# Designing a nanobody against a YolD-like protein

The target was a YolD-like family protein from Terribacillus saccharophilus, possibly a single domain of it.

Target sequence: MNERGSIKWTSLMLPEHIQELKRLRQRQYDVNQPVLSEDQQEEIQRKVREAYESQAPVTVEYYENKRMHSVSGTIDKVNLTMRRVEISSRTGLDYITFNKISNIMFK

Starting nanobody sequence: QVQLVESGGGLVQAGGSLRLSCAASGITFSSYIMAWYRQDPGKQRALVARINTPGYIHYDDSVKGRFTISRDNAKNTVHLQMNSLKPEDTAVYYCNAREAGTDPEYWGQGTQVTVSS

Predicted starting complex, target first:
Amino acid sequence: MNERGSIKWTSLMLPEHIQELKRLRQRQYDVNQPVLSEDQQEEIQRKVREAYESQAPVTVEYYENKRMHSVSGTIDKVNLTMRRVEISSRTGLDYITFNKISNIMFK
Amino acid sequence: QVQLVESGGGLVQAGGSLRLSCAASGITFSSYIMAWYRQDPGKQRALVARINTPGYIHYDDSVKGRFTISRDNAKNTVHLQMNSLKPEDTAVYYCNAREAGTDPEYWGQGTQVTVSS
């Protein structure tokens, strides 16, 4: 069935039924935040500082809203007061709290 | 000595345009993250736009689509083209510079932008 046909069928459903179907589909993708060892946390801190100082492109993996995310860019700021990094990429600026970062990789 | 000098502020009617410029001296400009902030009376300075060393750009949501930041590394300048100005854009606008990978920031003295209704 192509997308044009399915669009017409969904317009016949009651709005509350559509919202419930969306909620059920969303929950199947939920994940728990990865638990990092102290050694992994220390390595992430070191790589964040190194990436910030060198302005090297990085890919940061992080946990938000029950999902794992990835952003590639440069670290513009390490905000110690708000405990977050600010990463600029082609898609914009992302704010990532330190404790949400699960991995950082240099390109 | 690091010096940032803003220009281009003034009085303009709503719907109008202004182009702010910031000339930087005493720095290796291409290694600096440049930004524009604005400050309403009695409030803290708020980020308007930032451009980093690779050229990635961020805008505050209130100015997206109306303002454009650009940098000219050959002339050590950063610009803010402000279109479709609104009375709520009235503020003192500050040029900001931070060498990438460092914490110290440098500020210009600010330029007043006033948008009349």

The target site spanned helix residues Y52 and E53, loop residues Q55 and R90, and strand residues including T74, D76, K77, E86, S88, S89 and L93. Numbering runs sequentially along each chain, without an antibody scheme. All structures and binding outcomes here were computed, not measured.

## Trial 1

Four replacements together were predicted to weaken binding: P to N at position 54, H to L at 58, A to S at 100 and E to Q at 105. Originally, binder H58 and A100 rested against target L93 and Q55, while P54 and E105 grazed target T74 and K77. The variant could not be placed reliably, and no single replacement could be blamed. The starting design stayed.

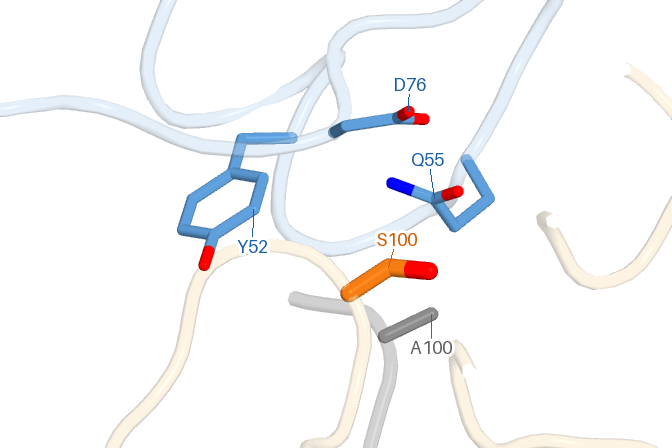
A to S at position 100, overlaid on the earlier pose, with the old side chain gray, the new orange, and target Y52, Q55 and D76 blue. Here and below, any dashes link polar atoms that lie close in one sampled model; a bond that most other predictions lack is treated as absent in the text.

## Trial 2

Y to Q at position 56, in CDR2, was computed to be unfavorable and was dropped. Tyrosine had lain across target S88, S89 and R90, whereas glutamine yielded no dependable pose. A broad, flat ring probably covered that patch better than a flexible amide.

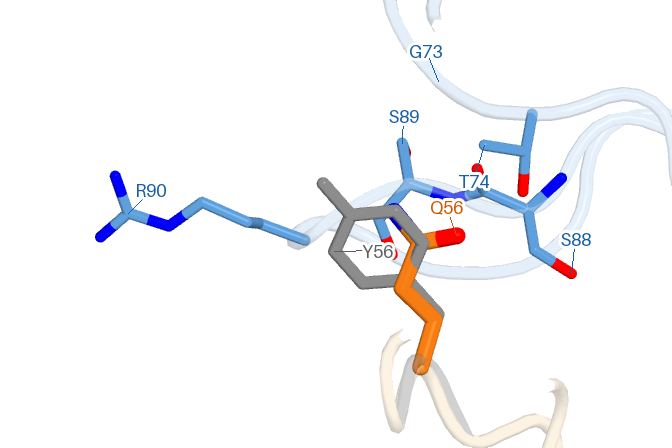
Y to Q at position 56, overlaid on the earlier pose near target S88, S89 and R90.

## Trial 3

H to G at position 58, in CDR2, was predicted to strengthen binding greatly. Histidine had pressed against target L93, which glycine only brushed. Binder D103 and E105 gained salt bridges to target R49 and K77. Meanwhile, binder R50 lost its bridge to target D76 and approached the positive K77, and binder N52 lost its hydrogen bond to target T74. Removing the ring may have let the nanobody settle differently. This became the best design so far.

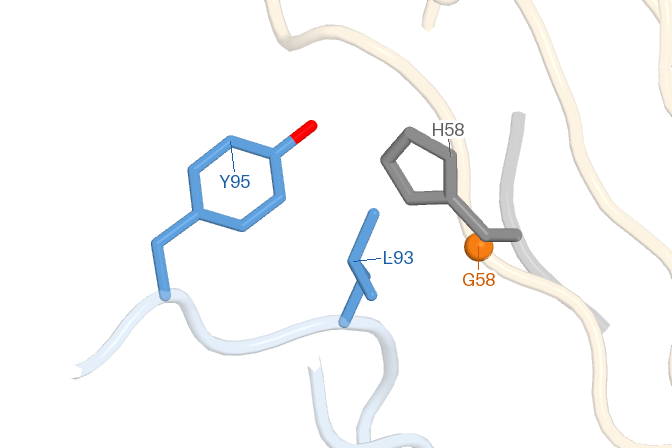
H to G at position 58, beside target L93 and Y95.

## Trial 4

R to N at position 98, in CDR3, was computed to be strongly unfavorable and was discarded. Arginine had hydrogen-bonded to target Y52 and the D76 backbone, and leaned on target K77 despite their shared charge. With asparagine the pose was uncertain, suggesting that arginine's reach mattered in this setting.

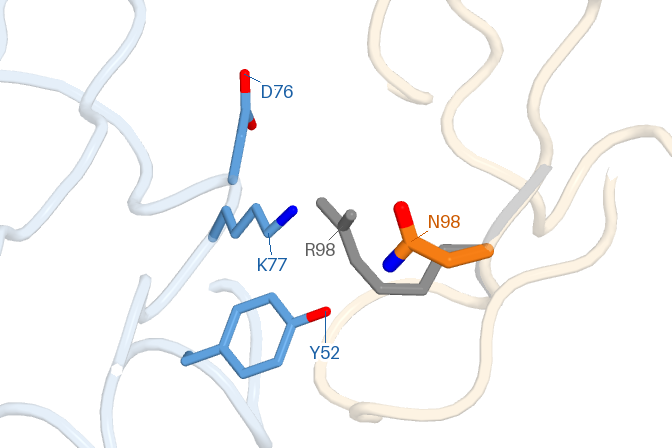
R to N at position 98, overlaid on the earlier pose near target Y52, D76 and K77.

## Trial 5

P to K at position 54, I to N at 57, R to N at 98 and P to V at 104 were together computed to be favorable. Unlike proline, binder K54 hydrogen-bonded to target T74 and the Q55 backbone. Position 57 still skimmed target S89 and G92, now also L93, and position 104 remained without steady contact. Binder N98 kept only the bond to target Y52. Binder R50 now packed against target K77, and binder D103 lost its salt bridge.

The other replacements thus offset one that had been costly alone, perhaps through lysine's new bonds, though no variant isolated this. All four were carried forward.

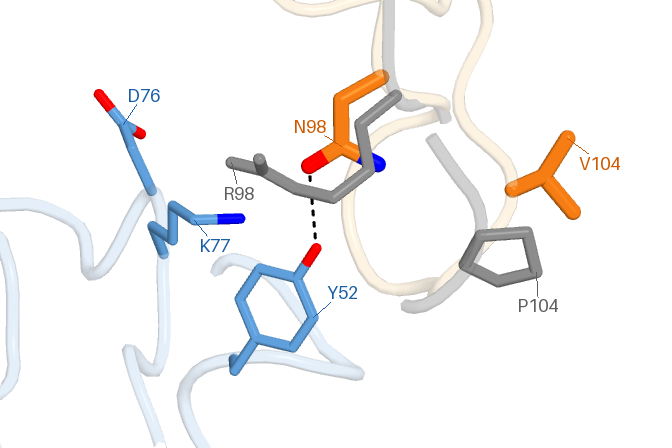
R to N at position 98 and P to V at 104, with target Y52, D76 and K77.

## Trial 6

G to Q at position 101, in CDR3, was predicted to weaken binding sharply, so glycine stayed. It had lightly touched target Y52, E53 and Q55; glutamine grazed only E53. Binder A100 and D103 gained contacts with target Y52, but binder T102 lost its backbone hydrogen bond there. Glycine's flexibility may have allowed the loop shape behind that bond.

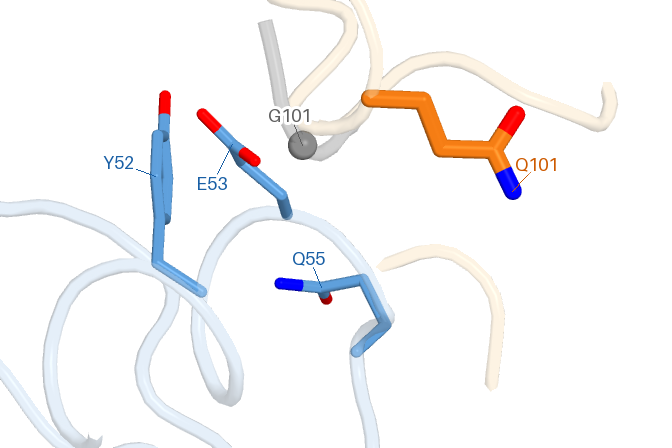
G to Q at position 101, beside target Y52, E53 and Q55.

## Trial 7

With T to I at position 53, in CDR2, binding was predicted to strengthen. Threonine had made no lasting contact, while isoleucine just reached target Q55. Binder N52 regained its hydrogen bond to target T74, and binder K54 packed there too. Binder N98 lost its bond to target Y52, and binder R50 stayed near target K77 without packing. The benefit may have come from repositioning neighboring residues. This became the best design so far.

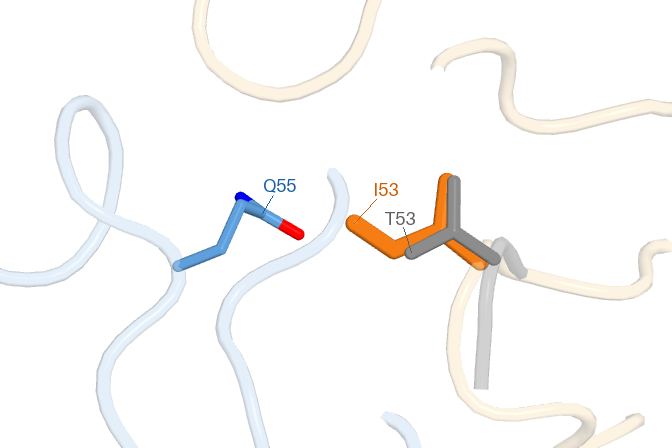
T to I at position 53, beside target Q55.

## Trial 8

A to D at position 100, in CDR3, was computed to be highly unfavorable and was not kept. Alanine had nestled against target Q55, but aspartate gave no trustworthy pose. A larger, charged group that prefers water may have fitted poorly there.

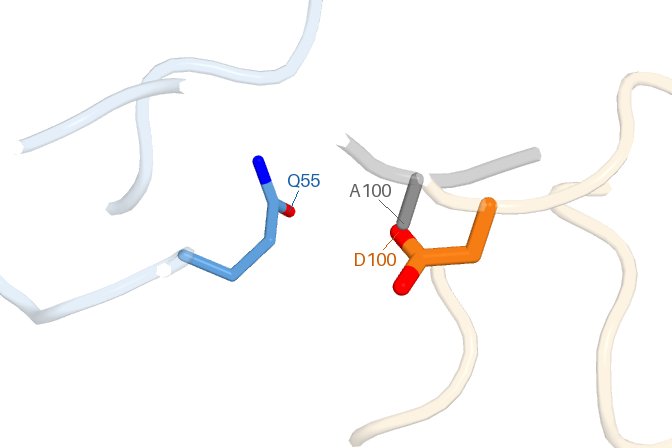
A to D at position 100, beside target Q55.

## Trial 9

I to F at position 53 was predicted to weaken binding greatly, leaving isoleucine in place. Its light touch on target Q55 gave way to an uncertain pose. There was plausibly room for a branched side chain but not a rigid ring.

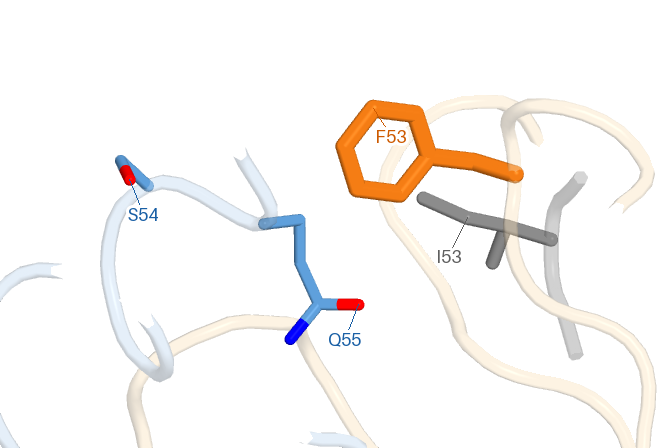
I to F at position 53, beside target S54 and Q55.

## Trial 10

Y to R at position 56 was computed to be very unfavorable and was set aside. Of tyrosine's packing partners, arginine kept only target S89, and it brought positive charge near target R90. Binder N52 and K54 lost contacts with target T74, while gains elsewhere with target Y52, K77 and Y95 did not compensate. As with glutamine, losing the ring probably hurt, here compounded by repulsion.

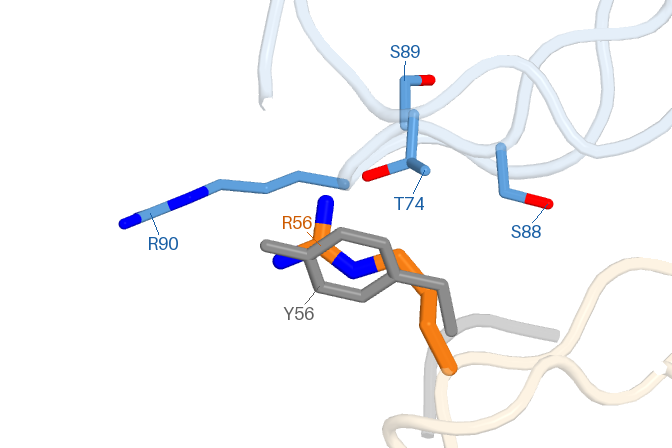
Y to R at position 56, with target T74, S88, S89 and R90.

## Trial 11

S to N at position 31, in CDR1, left predicted binding essentially unchanged. Neither residue engaged the target steadily, which probably explained the indifference. Serine was retained.

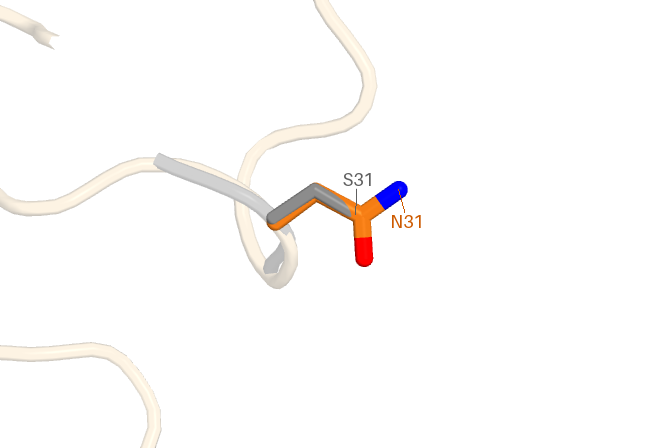
S to N at position 31, with no target residue close enough to draw.

## Trial 12

A to Y at position 100 was predicted to weaken binding severely and was dropped. Alanine had fitted against target Q55, whereas the tyrosine variant could not be positioned with confidence. Together with the aspartate result, this suggested limited space.

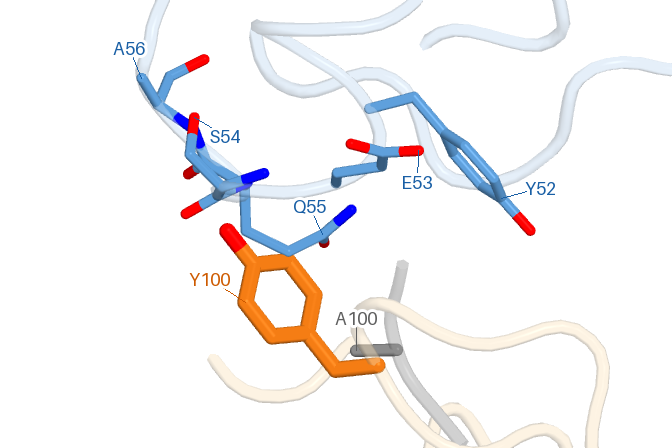
A to Y at position 100, overlaid on the earlier pose near target Y52 through A56.

## Trial 13

K to G at position 54, N to T at 57, T to S at 102 and V to E at 104 were jointly computed to be unfavorable. Glycine gave up lysine's packing against target T74, while contacts at the other three positions were unchanged. Binder N52 also lost its bond to target T74, although binder R50 regained packing with target K77, and binder N98 its bond to target Y52. A looser hold on T74 was a possible cause, not tested alone. None was kept.

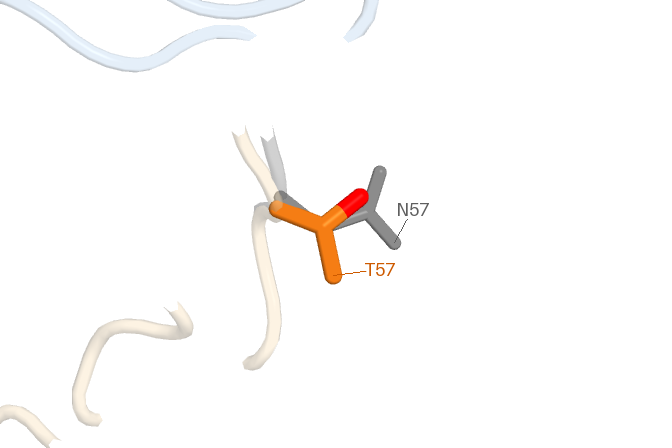
N to T at position 57, with no target residue near enough to show.

## Trial 14

T to W at position 102, in CDR3, was computed to be strongly unfavorable, so threonine remained. Both residues hydrogen-bonded to target Y52 through their backbone, and the contacts did not explain the result.

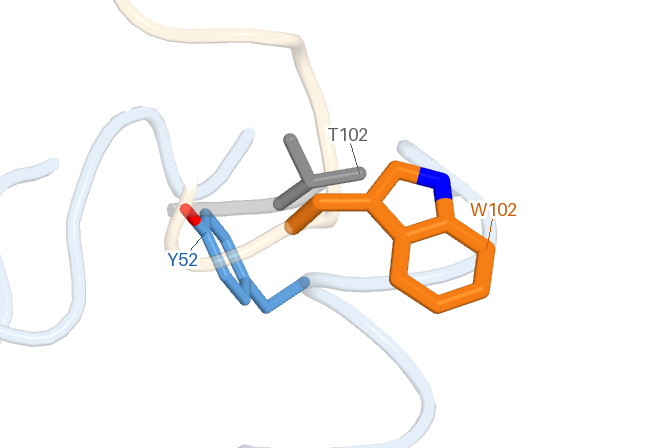
T to W at position 102, beside target Y52.

## Trial 15

After R to G at position 50, in CDR2, binding was predicted to weaken greatly, and arginine stayed. It had packed against target D76 and formed a salt bridge with E86, despite nearby K77. Glycine, with no side chain for either role, produced no reliable pose.

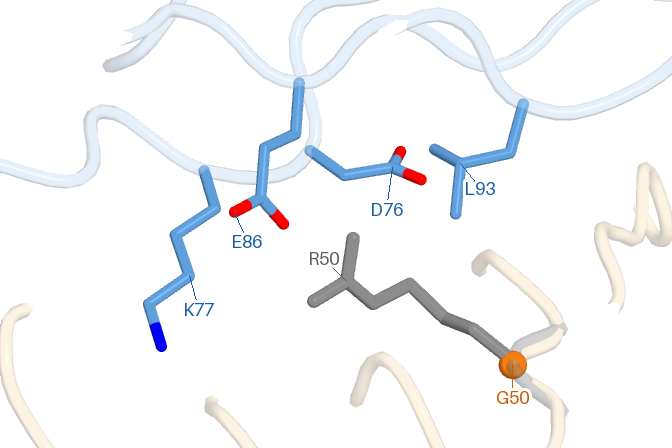
R to G at position 50, overlaid on the earlier pose near target D76, K77 and E86.

## Trial 16

R to L at position 50 was computed to be highly unfavorable and was discarded. The pose was again uncertain. Hydrophobic bulk apparently could not substitute for arginine's length and charge beside the target's acidic D76 and E86.

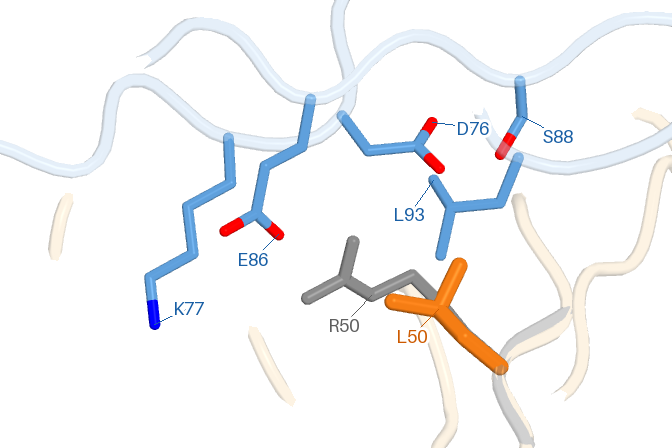
R to L at position 50, overlaid on the earlier pose near target D76, K77 and E86.

## What the target wants

The best design overall came from trial 7 and was predicted to bind far more strongly than the start. Its new residues were I53, K54, N57, G58, N98 and V104.

Final sequence: QVQLVESGGGLVQAGGSLRLSCAASGITFSSYIMAWYRQDPGKQRALVARINIKGYNGYDDSVKGRFTISRDNAKNTVHLQMNSLKPEDTAVYYCNANEAGTDVEYWGQGTQVTVSS

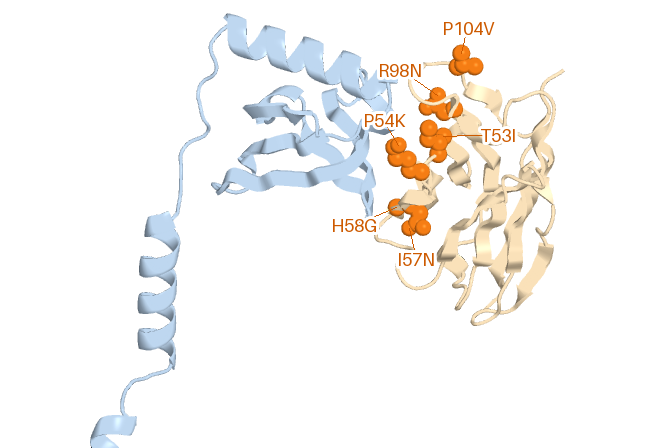
The final complex, with the target pale blue, the binder pale orange and the changed side chains as orange spheres.

The predictions favored an interface carried mainly by CDR2. The binder's long, positive R50 paired with target E86, its polar N52 hydrogen-bonded to target T74 and D76, and its aromatic Y56 covered target S88 through R90. Binder I33 and K54 added packing against target D76 and T74. In CDR3, small A100 met target Q55, and the T102 backbone bonded to target Y52.

Around these contacts, the predictions preferred glycine at binder positions 58 and 101 and isoleucine at 53, and accepted N98 only alongside other replacements. They disfavored losing binder R50 or Y56, putting aspartate at 100, and adding aromatic bulk at 53, 100 or 102.